Designing an antibody against a YbgA family protein

How can an antibody grip a mostly helical surface where lysines, arginines and glutamates lie among amides, tyrosines and aliphatic side chains? It has to cover the nonpolar patches while finding partners for the polar groups it takes away from water. The target here is a YbgA family protein from Kurthia, possibly a single domain of it, and the binder is an antibody Fv.

Target: MKQQEQLWATKKYHVMFYSQKHYEQIRHMMRERCTIEALQQTIDEALRQSPTLGSQINAIQHMWGYFKKMATPDEKATYVTLLEKRDVWQLLDYIRTLADRYNVSYLQKSTILQQRLS

Starting design: VH: EVQLQQSGPELVQPGASVKISCKTSGYSVTSYDMHWVKQSHGKSLEWIGGIYTGLNDISYKQSFKDKATLTVDKSSSTAYMELNSLTSEDSAVYYCATWNLQYWGQGTLVTVSA VL: DILLTQSPAILSVSPGERVSFSCRASQSVSILLHWFQQRINGSPRLLIEYAAESLSGIPSRFSGSGSGTDFTLTINSVESEDIADYYCQQSRNDPLTFGSGTKLEIK

Predicted starting complex, target first:
């Protein structure tokens, strides 16, 4: 299970961004001690889905939670402005910037933030 | 399917304490968040507080900081809320809810009477 | 705390009518405004998140709009099963807060 937990930690927000259904399915599979192969196959299926704006914003909001208590007023204002525009690419880039600024290793290792987003 | 099953109704005396449980299935209590919400008869919903287990963070509405205590038991996938020093103003239905309030328990009626 | 003011307190309509629910925030909540339905003896049900994004399984007759301080939930053609209380809720700031609700009645 250590290998599965490490893989899932890097993919969690990536899967959530694409499919809440698959996210919930994988949480169930992890509780039942799935194989690494089954986990990888379900991740691959999730990433083939067409995301909705709702699933994208929901994943971004979950990642923003890491900065809730440490972000400055200016950083919070910037985030709120980007949310109002619903610009998913700028939101992901901003979250990546904050993860690097505050050295949030869990987010730095998240594959959704390692995409070429410009 | 995500399900939240709450403990049954409570009839208690003023000054007592009550501990309400919220058992999760299809969703680990450690997945992201667990919130508790109060609804007095004929009134709107009032957020009590929440646990963000992935962030090791607990937040309370100020008015509930000395009234409510939120805990989780990871081994049984169950969240708890304890209400202390009960008065008639605490008579309400109490809900647990998770995933930014997407999934809700069935509610637990607490009645405080002499 | 962010106060959410819902109007009107009661909407009374006939089946098939279009109805709109208003929610006004005491300060900007951006798009972090959500809509719930609560039927008699039921738990709240999330209908719309982030002002305009319908949850999976929500009938297409429900829609939401707005940003900042003024928000609207619309039912394009009311059905008898829509009899319920409707609440808005903001997640911009802790504490999370709900509006006082609007009761939908069928004539």
């Amino acid at each position: 299970m250590k290998q599965q937990e490490q893989l899932w930690a890097t993919k969690k927000y990536h899967v959530m961004f694409y499919s809440q259904k698959h996210y919930e399915q994988i949480r169930h599979m992890m509780r039942e001690r799935c194989t690494i192969e089954a986990l990888q196959q379900t991740i691959d299926e999730a990433l083939r889905q067409s995301p909705t704006l709702g699933s994208q914003i929901n994943a971004i909001q979950h990642m923003w939670g890491y900065f809730k208590k440490m972000a400055t007023p200016d950083e919070k204002a910037t985030y709120v402005t980007l949310l109002e525009k619903r610009d998913v690419w700028q939101l992901l880039d901003y979250i990546r910037t904050l993860a690097d600024r505050y050295n949030v290793s869990y987010l730095q290792k998240s594959t959704i933030l390692q995409q070429r987003l410009s | 399917e995500v399900q939240l099953q709450q403990s049954g109704p409570e009839l208690v005396q003023p000054g007592a304490s009550v501990k309400i449980s919220c058992k999760t299935s299809g969703y680990s209590v450690t997945s992201y968040d667990m919130h508790w919400v109060k609804q007095s008869h004929g009134k709107s919903l009032e957020w009590i507080g929440g646990i963000y287990t992935g962030l090791n963070d607990i937040s309370y509405k100020q008015s509930f900081k000395d009234k409510a205590t939120l805990t989780v038991d990871k081994s049984s996938s169950t969240a708890y809320m304890e209400l202390n020093s009960l008065t008639s103003e605490d008579s309400a239905v109490y809900y647990c809810a998770t995933w930014n309030l997407q999934y809700w328990g069935q509610g637990t009626l607490v009645t405080v009477s002499a | 705390d962010i106060l959410l003011t819902q109007s009107p307190a009661i909407l009374s309509v006939s089946p098939g009518e279009r109805v709109s629910f208003s929610c006004r925030a005491s300060q900007s909540v951006s798009i972090l405004l959500h809509w719930f339905q609560q039927r008699i003896n039921g738990s709240p049900r999330l209908l719309i998140e982030y002002a305009a994004e319908s949850l999976s399984g929500i009938p297409s007759r429900f829609s939401g709009s707005g940003s900042g301080t003024d928000f609207t939930l619309t039912i394009n053609s009311v059905e008898s099963e829509d009899i319920a209380d409707y609440y808005c809720q903001q997640s911009r700031n802790d504490p999370l807060t709900f509006g006082s609700g609007t009761k939908l009645e069928i004539k």

All structures and binding effects here come from computation, not experiment. Each round edits the parent, the best design so far, and is compared with it. Binder residues are marked heavy-chain or light-chain, and unmarked residues are the target's. Numbering is sequential along each chain.

1. What does light-chain I31V do in CDR-L1? Result: It is predicted to diminish binding sharply. The isoleucine packs against L83 and R86, while the valine variant cannot be placed reliably on the target. Valine is only one carbon smaller, so the fit here may be exacting.

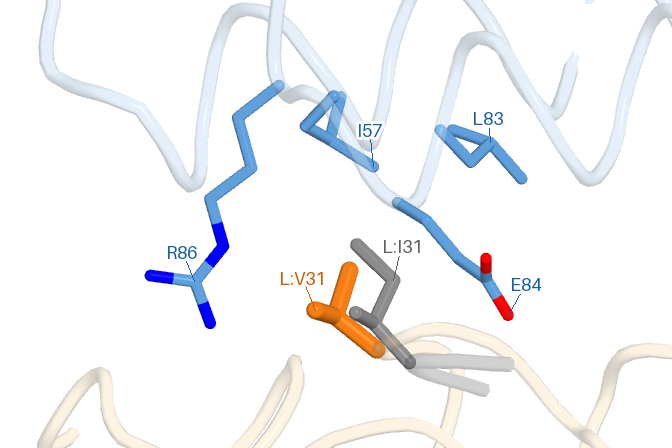
Light-chain I31V near I57, L83, E84 and R86, with the old side chain gray, the new one orange and target residues blue. Throughout, dashed lines are the polar contacts of just the one model drawn; the discussion ignores those that don't recur across predictions.

2. How does the neighboring edit, light-chain L32G, fare? Result: The variant is predicted to bind far more weakly. The leucine rests against Q61 and L83, and without it no dependable complex emerges. Glycine probably leaves that surface uncovered and may loosen the loop.

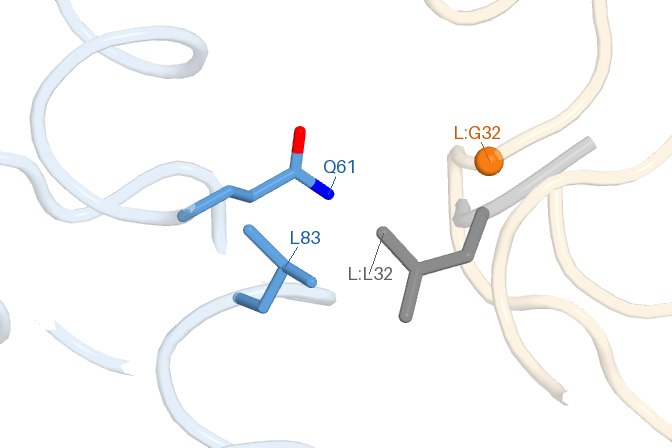
Light-chain L32G beside target Q61 and L83.

3. What happens with heavy-chain S31D in CDR-H1? Result: This edit is predicted to boost binding, and the variant becomes the parent. Serine hydrogen-bonds to R27, whereas aspartate lies against that arginine and forms a salt bridge. Matching its positive charge likely explains the gain.

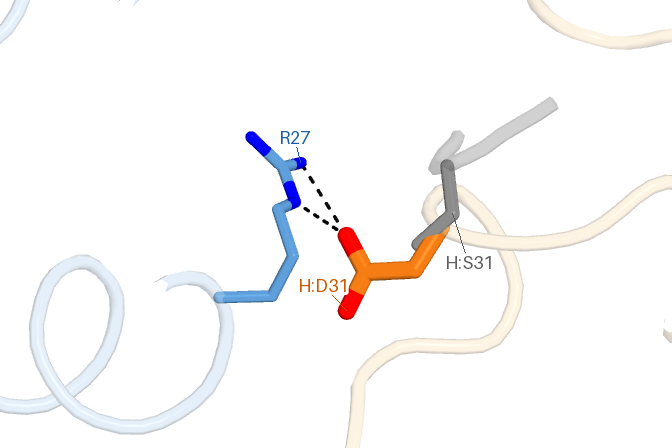
Heavy-chain S31D beside target R27.

4. What comes of heavy-chain L55R in CDR-H2 with light-chain R92H in CDR-L3? Result: The pair is predicted to diminish binding greatly. In the parent, the leucine covers G65 and Y66 and the arginine leans on V80; the variant's placement is uncertain. A positive charge may be unwelcome near K68 and K69, but either edit could be responsible.

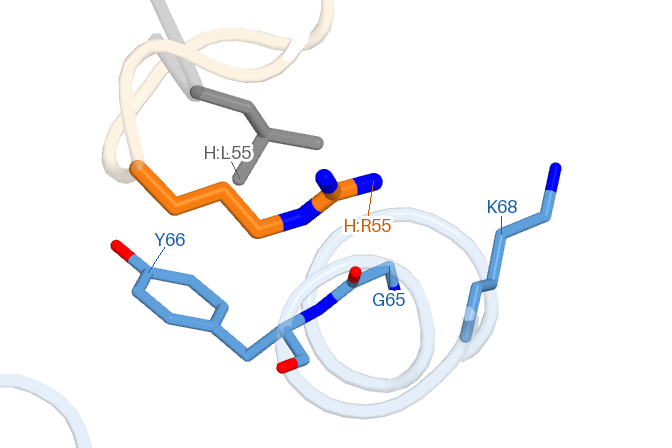
Heavy-chain L55R near target G65, Y66 and K68.

5. What is the effect of heavy-chain Q102Y in CDR-H3? Result: The design is predicted to bind much more weakly. Glutamine hydrogen-bonds to Q20, but tyrosine finds no lasting contact, and heavy-chain Y103 also loses its bond to Q20. New packing by heavy-chain W99 on H62 and heavy-chain Y103 on E24 does not compensate. A rigid ring may suit this polar spot poorly.

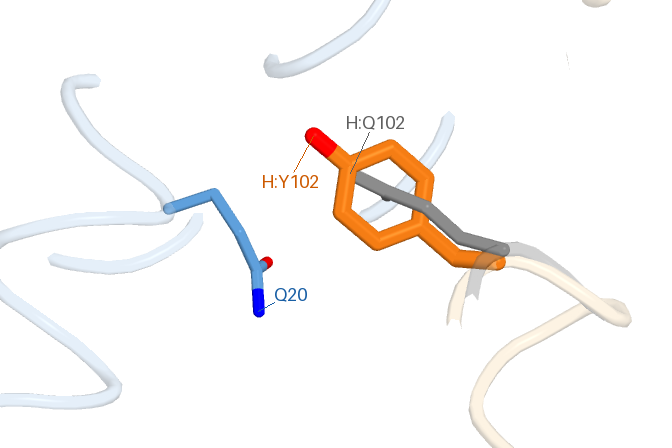
Heavy-chain Q102Y beside target Q20.

6. And heavy-chain N100A, in the same loop? Result: It is predicted to diminish binding severely. The asparagine hydrogen-bonds to N58, which alanine's methyl group cannot do, and the variant has no convincing binding mode. That pairing of amides may help position CDR-H3.

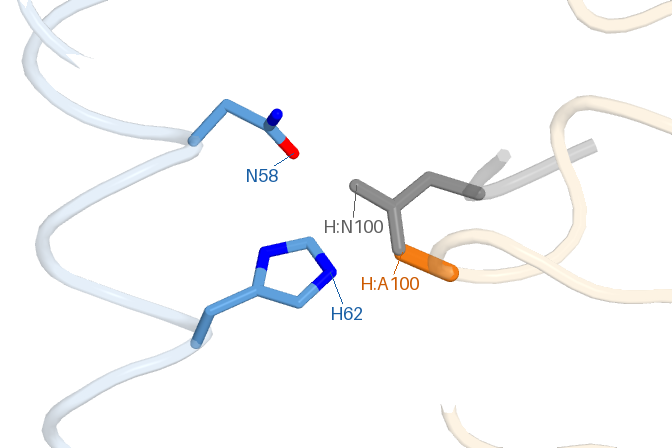
Heavy-chain N100A near target N58 and H62.

7. What does light-chain I31Y/Y50D do across CDR-L1 and CDR-L2? Result: This variant is predicted to bind far more weakly, and in a different orientation. The parent's isoleucine contacts L83, E84 and R86. Its tyrosine lies over I57, N58 and Q61, with a hydrogen bond to N58 and a backbone hydrogen bond to R86. After the shift, the new tyrosine only grazes W8, K12 and Y106, while the aspartate forms salt bridges with K12 and R27. Those apparently cannot replace the original fit.

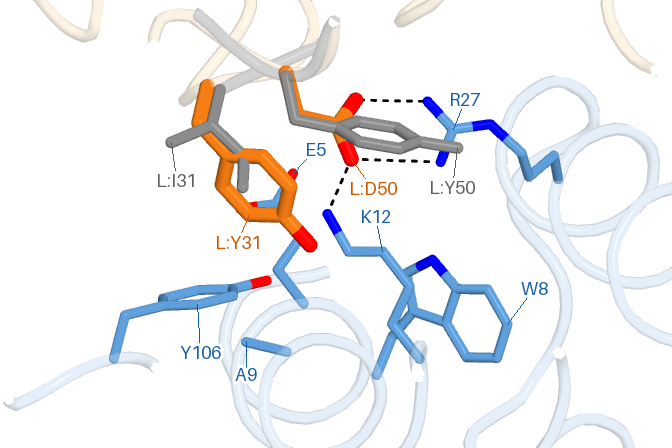
Light-chain I31Y/Y50D near target W8, K12, R27 and Y106, with the old binder laid onto the new pose.

8. How does heavy-chain W99L/Y103F in CDR-H3 compare? Result: It is predicted to diminish binding steeply. The tryptophan sits against Q20 and Y23, and the tyrosine hydrogen-bonds to Q20 and E24. The variant, which cannot be positioned with confidence, gives up both a broad ring and a hydroxyl, so their roles cannot be separated.

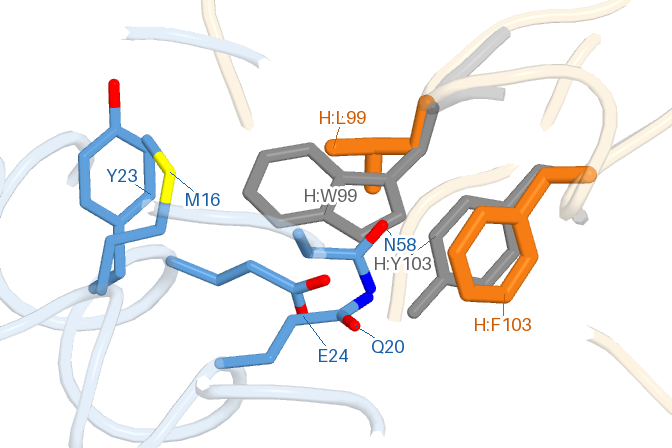
Heavy-chain W99L/Y103F near target Q20, Y23 and E24, with the variant laid onto the parent's pose.

9. What about heavy-chain Y32W/G54D, in CDR-H1 and CDR-H2? Result: The variant is predicted to bind more tightly and becomes the parent. Neither old residue holds a steady contact. Tryptophan now packs against M16, Y23 and H62, while aspartate makes a salt bridge with K12, a hydrogen bond to Y13 and a backbone hydrogen bond to Y66. Elsewhere, heavy-chain Y103 settles against E24 and light-chain S67 loses its bond to E84. Added packing, charge pairing or both could explain the gain.

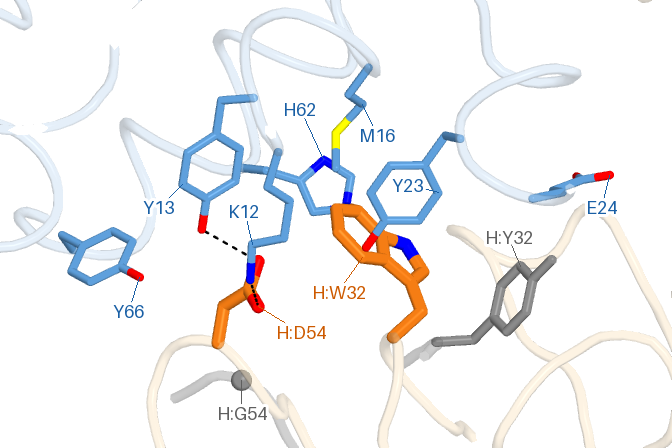
Heavy-chain Y32W/G54D among target K12, Y13, M16, Y23, H62 and Y66.

10. What follows from heavy-chain Q102R with light-chain A52S in CDR-L2? Result: Predicted binding is essentially unchanged, so the parent stays. Arginine rests against Q20 in place of glutamine's hydrogen bond, and serine hydrogen-bonds to R86, which alanine only brushes. The heavy-chain Y103 bond to Q20 and the light-chain E53 salt bridge with R86 disappear, so gains and losses may cancel.

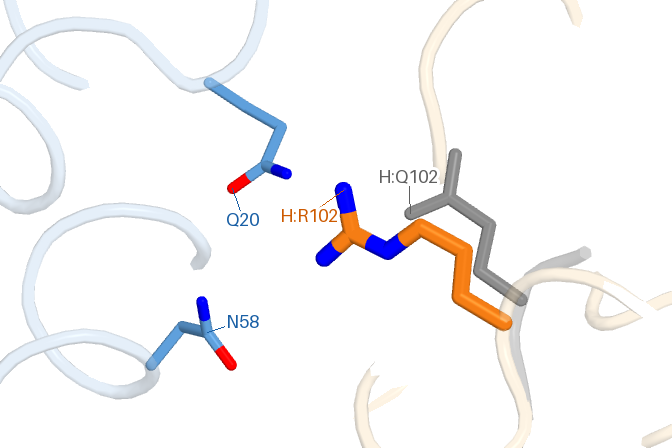
Heavy-chain Q102R near target Q20 and N58.

11. What does light-chain E53L change in CDR-L2? Result: It is predicted to leave binding about level and is not kept. Glutamate touches the target's L53 and G54 and pairs with R86; leucine retains only the L53 contact. Heavy-chain S77 gains a hydrogen bond to R31. The salt bridge to R86 appears dispensable.

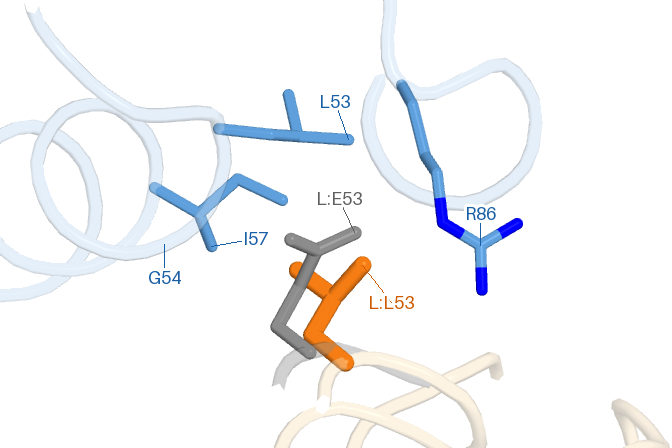
Light-chain E53L near target L53, G54 and R86.

12. How does heavy-chain D31S/Q102I fare? Result: The design is predicted to bind much more weakly. The restored serine still touches R27 and makes a backbone hydrogen bond to Y23, but the salt bridge is gone. Isoleucine scarcely reaches Q20, and the bonds from heavy-chain D54 to Y13 and heavy-chain Y103 to Q20 vanish. Round 3 suggests that losing the aspartate explains part of the drop.

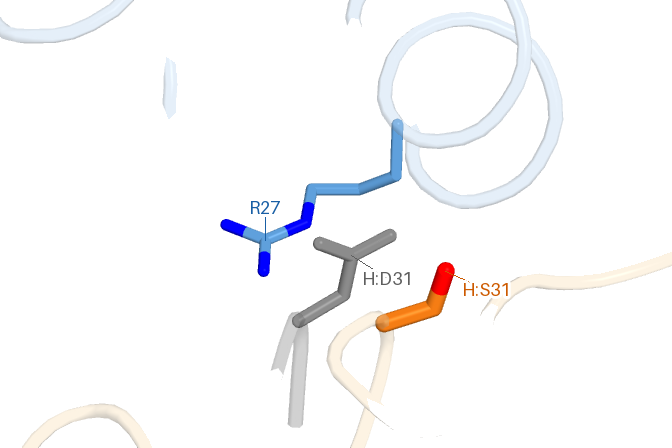
Heavy-chain D31S beside target R27.

13. What is the effect of light-chain S30T in CDR-L1? Result: It is predicted to diminish binding. Both residues lie against E84, so the local contact does not explain this. Light-chain S67 regains its bond to E84, but light-chain Y50 and light-chain E53 lose their polar links to R86, as does heavy-chain D54 its bond to Y13. The extra methyl may nudge the whole interface.

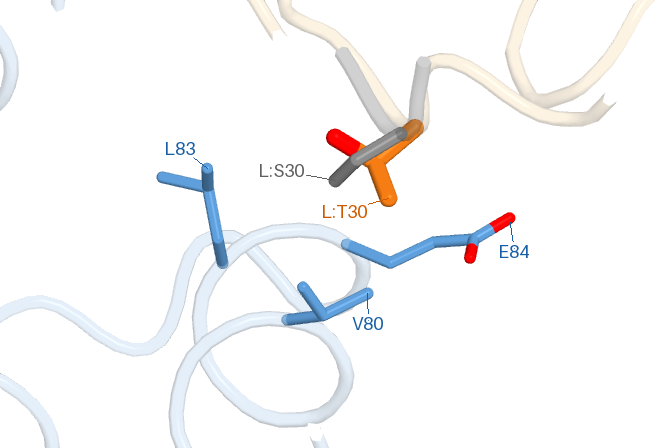
Light-chain S30T near target V80, L83 and E84.

14. What happens with light-chain S30P/Y50D? Result: The pair is predicted to diminish binding heavily. The parent's serine meets E84 and its tyrosine spans I57, N58 and Q61, but no trustworthy complex emerges for the variant. Proline may distort the loop, and aspartate lacks the ring's packing surface; either could be the cause.

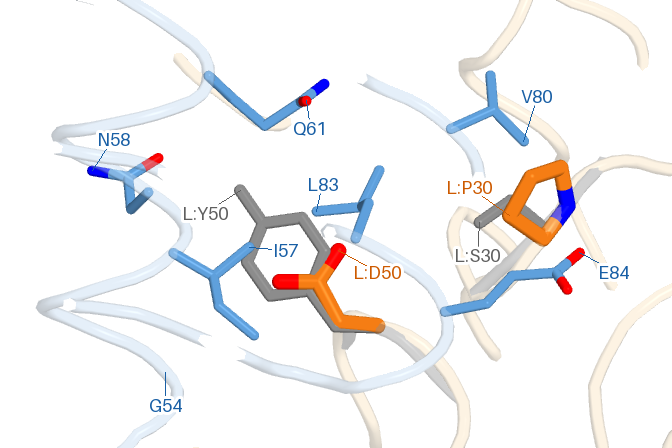
Light-chain S30P/Y50D near target I57, N58, Q61 and E84, with the variant laid onto the parent's pose.

15. What comes of heavy-chain D57E in CDR-H2 with light-chain A52S? Result: The variant is predicted to bind about as well as the parent, which stays. Glutamate preserves aspartate's salt bridge with K69 and adds packing, suggesting that either acid fits. Serine again bonds to R86 while light-chain E53 loses its salt bridge there.

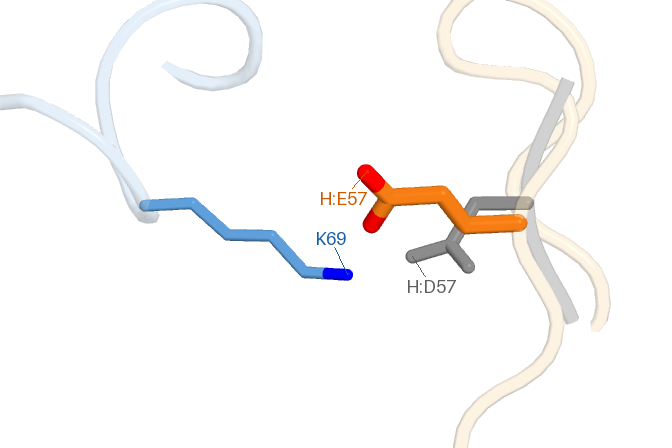
Heavy-chain D57E beside target K69.

16. How does light-chain S30N/I31D compare? Result: It is predicted to bind far more weakly. The serine against E84 and the isoleucine against L83 and R86 are both replaced, and the variant's position is unresolved. Aspartate may be poorly suited to nonpolar L83 and acidic E84, though the asparagine could also contribute.

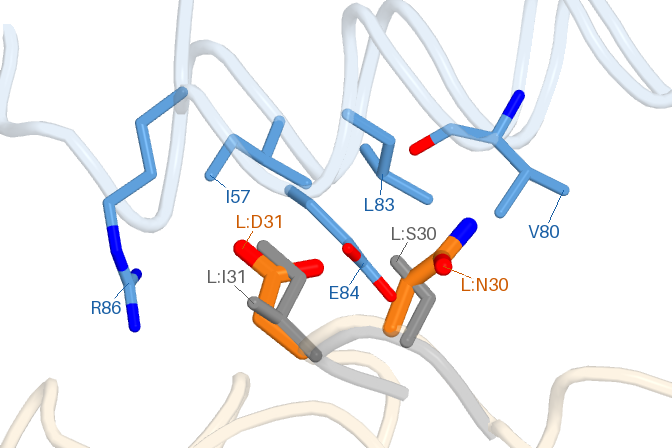
Light-chain S30N/I31D near target L83, E84 and R86, with the variant laid onto the parent's pose.

17. What does heavy-chain W32D/Q102K do? Result: Predicted binding hardly moves, and the parent stays. Tryptophan's packing on M16, Y23 and H62 gives way to an aspartate that pairs with R27 and hydrogen-bonds to H62. Lysine swaps glutamine's bond to Q20 for a salt bridge with E24, and heavy-chain Y103 also lets go of Q20. The new charge pairs may offset the lost packing.

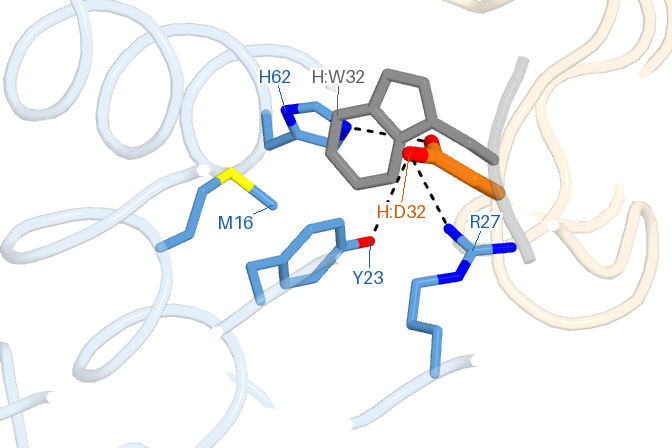
Heavy-chain W32D among target M16, Y23, R27 and H62.

18. What about heavy-chain D54H with light-chain S30Q? Result: Together they are predicted to diminish binding greatly. The parent's aspartate engages K12, Y13 and Y66 and its serine meets E84, whereas the variant has no reliable placement. Histidine cannot match K12's charge, and glutamine may crowd E84, but neither is tested alone.

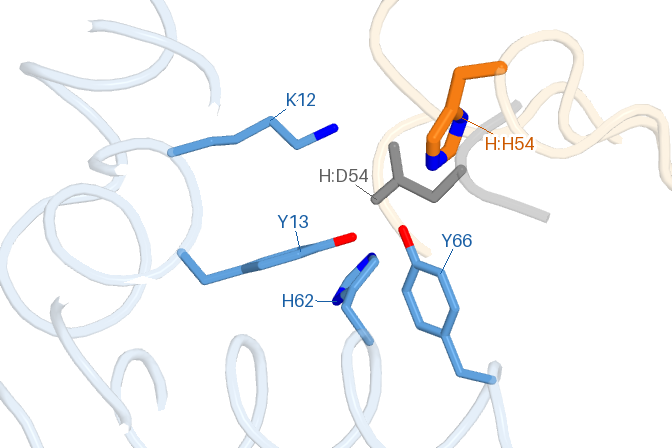
Heavy-chain D54H near target K12, Y13 and Y66, with the variant laid onto the parent's pose.

The best design comes from round 9. It carries heavy-chain S31D/Y32W/G54D and is predicted to bind far more tightly than the starting design.

Final design: VH: EVQLQQSGPELVQPGASVKISCKTSGYSVTDWDMHWVKQSHGKSLEWIGGIYTDLNDISYKQSFKDKATLTVDKSSSTAYMELNSLTSEDSAVYYCATWNLQYWGQGTLVTVSA VL: DILLTQSPAILSVSPGERVSFSCRASQSVSILLHWFQQRINGSPRLLIEYAAESLSGIPSRFSGSGSGTDFTLTINSVESEDIADYYCQQSRNDPLTFGSGTKLEIK

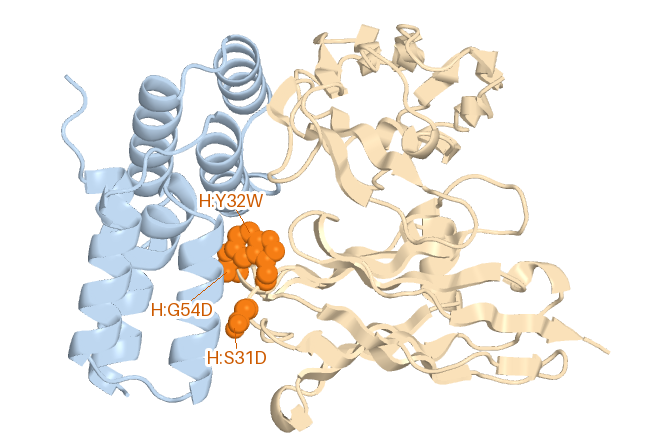
The final complex, with the target pale blue, the binder pale orange and side chains that differ from the start as orange spheres.

What does this target want from a binder? The predictions favor acids facing its basic residues: heavy-chain D31 at R27, heavy-chain D54 at K12, and either acid at heavy-chain 57 for K69. Of these, only heavy-chain D31 shows a gain on its own. Heavy-chain 32 can offer tryptophan for packing or, alongside heavy-chain K102, aspartate for R27.

They also favor keeping light-chain I31 and light-chain L32 against L83, a small serine at light-chain 30, and heavy-chain N100 paired with N58. Heavy-chain 102 seems to suit a long, flexible polar side chain. Combined edits give less direct support for the rings of heavy-chain W99, heavy-chain Y103 and light-chain Y50, and for nonpolar heavy-chain L55 over G65 and Y66.

The predictions argue against trimming the side chains at L83, enlarging light-chain 30, or putting tyrosine or isoleucine at heavy-chain 102. Charge pairs are not equally valuable: the one with R86 can go at little predicted cost, and new ones do not rescue a design that has lost its original fit.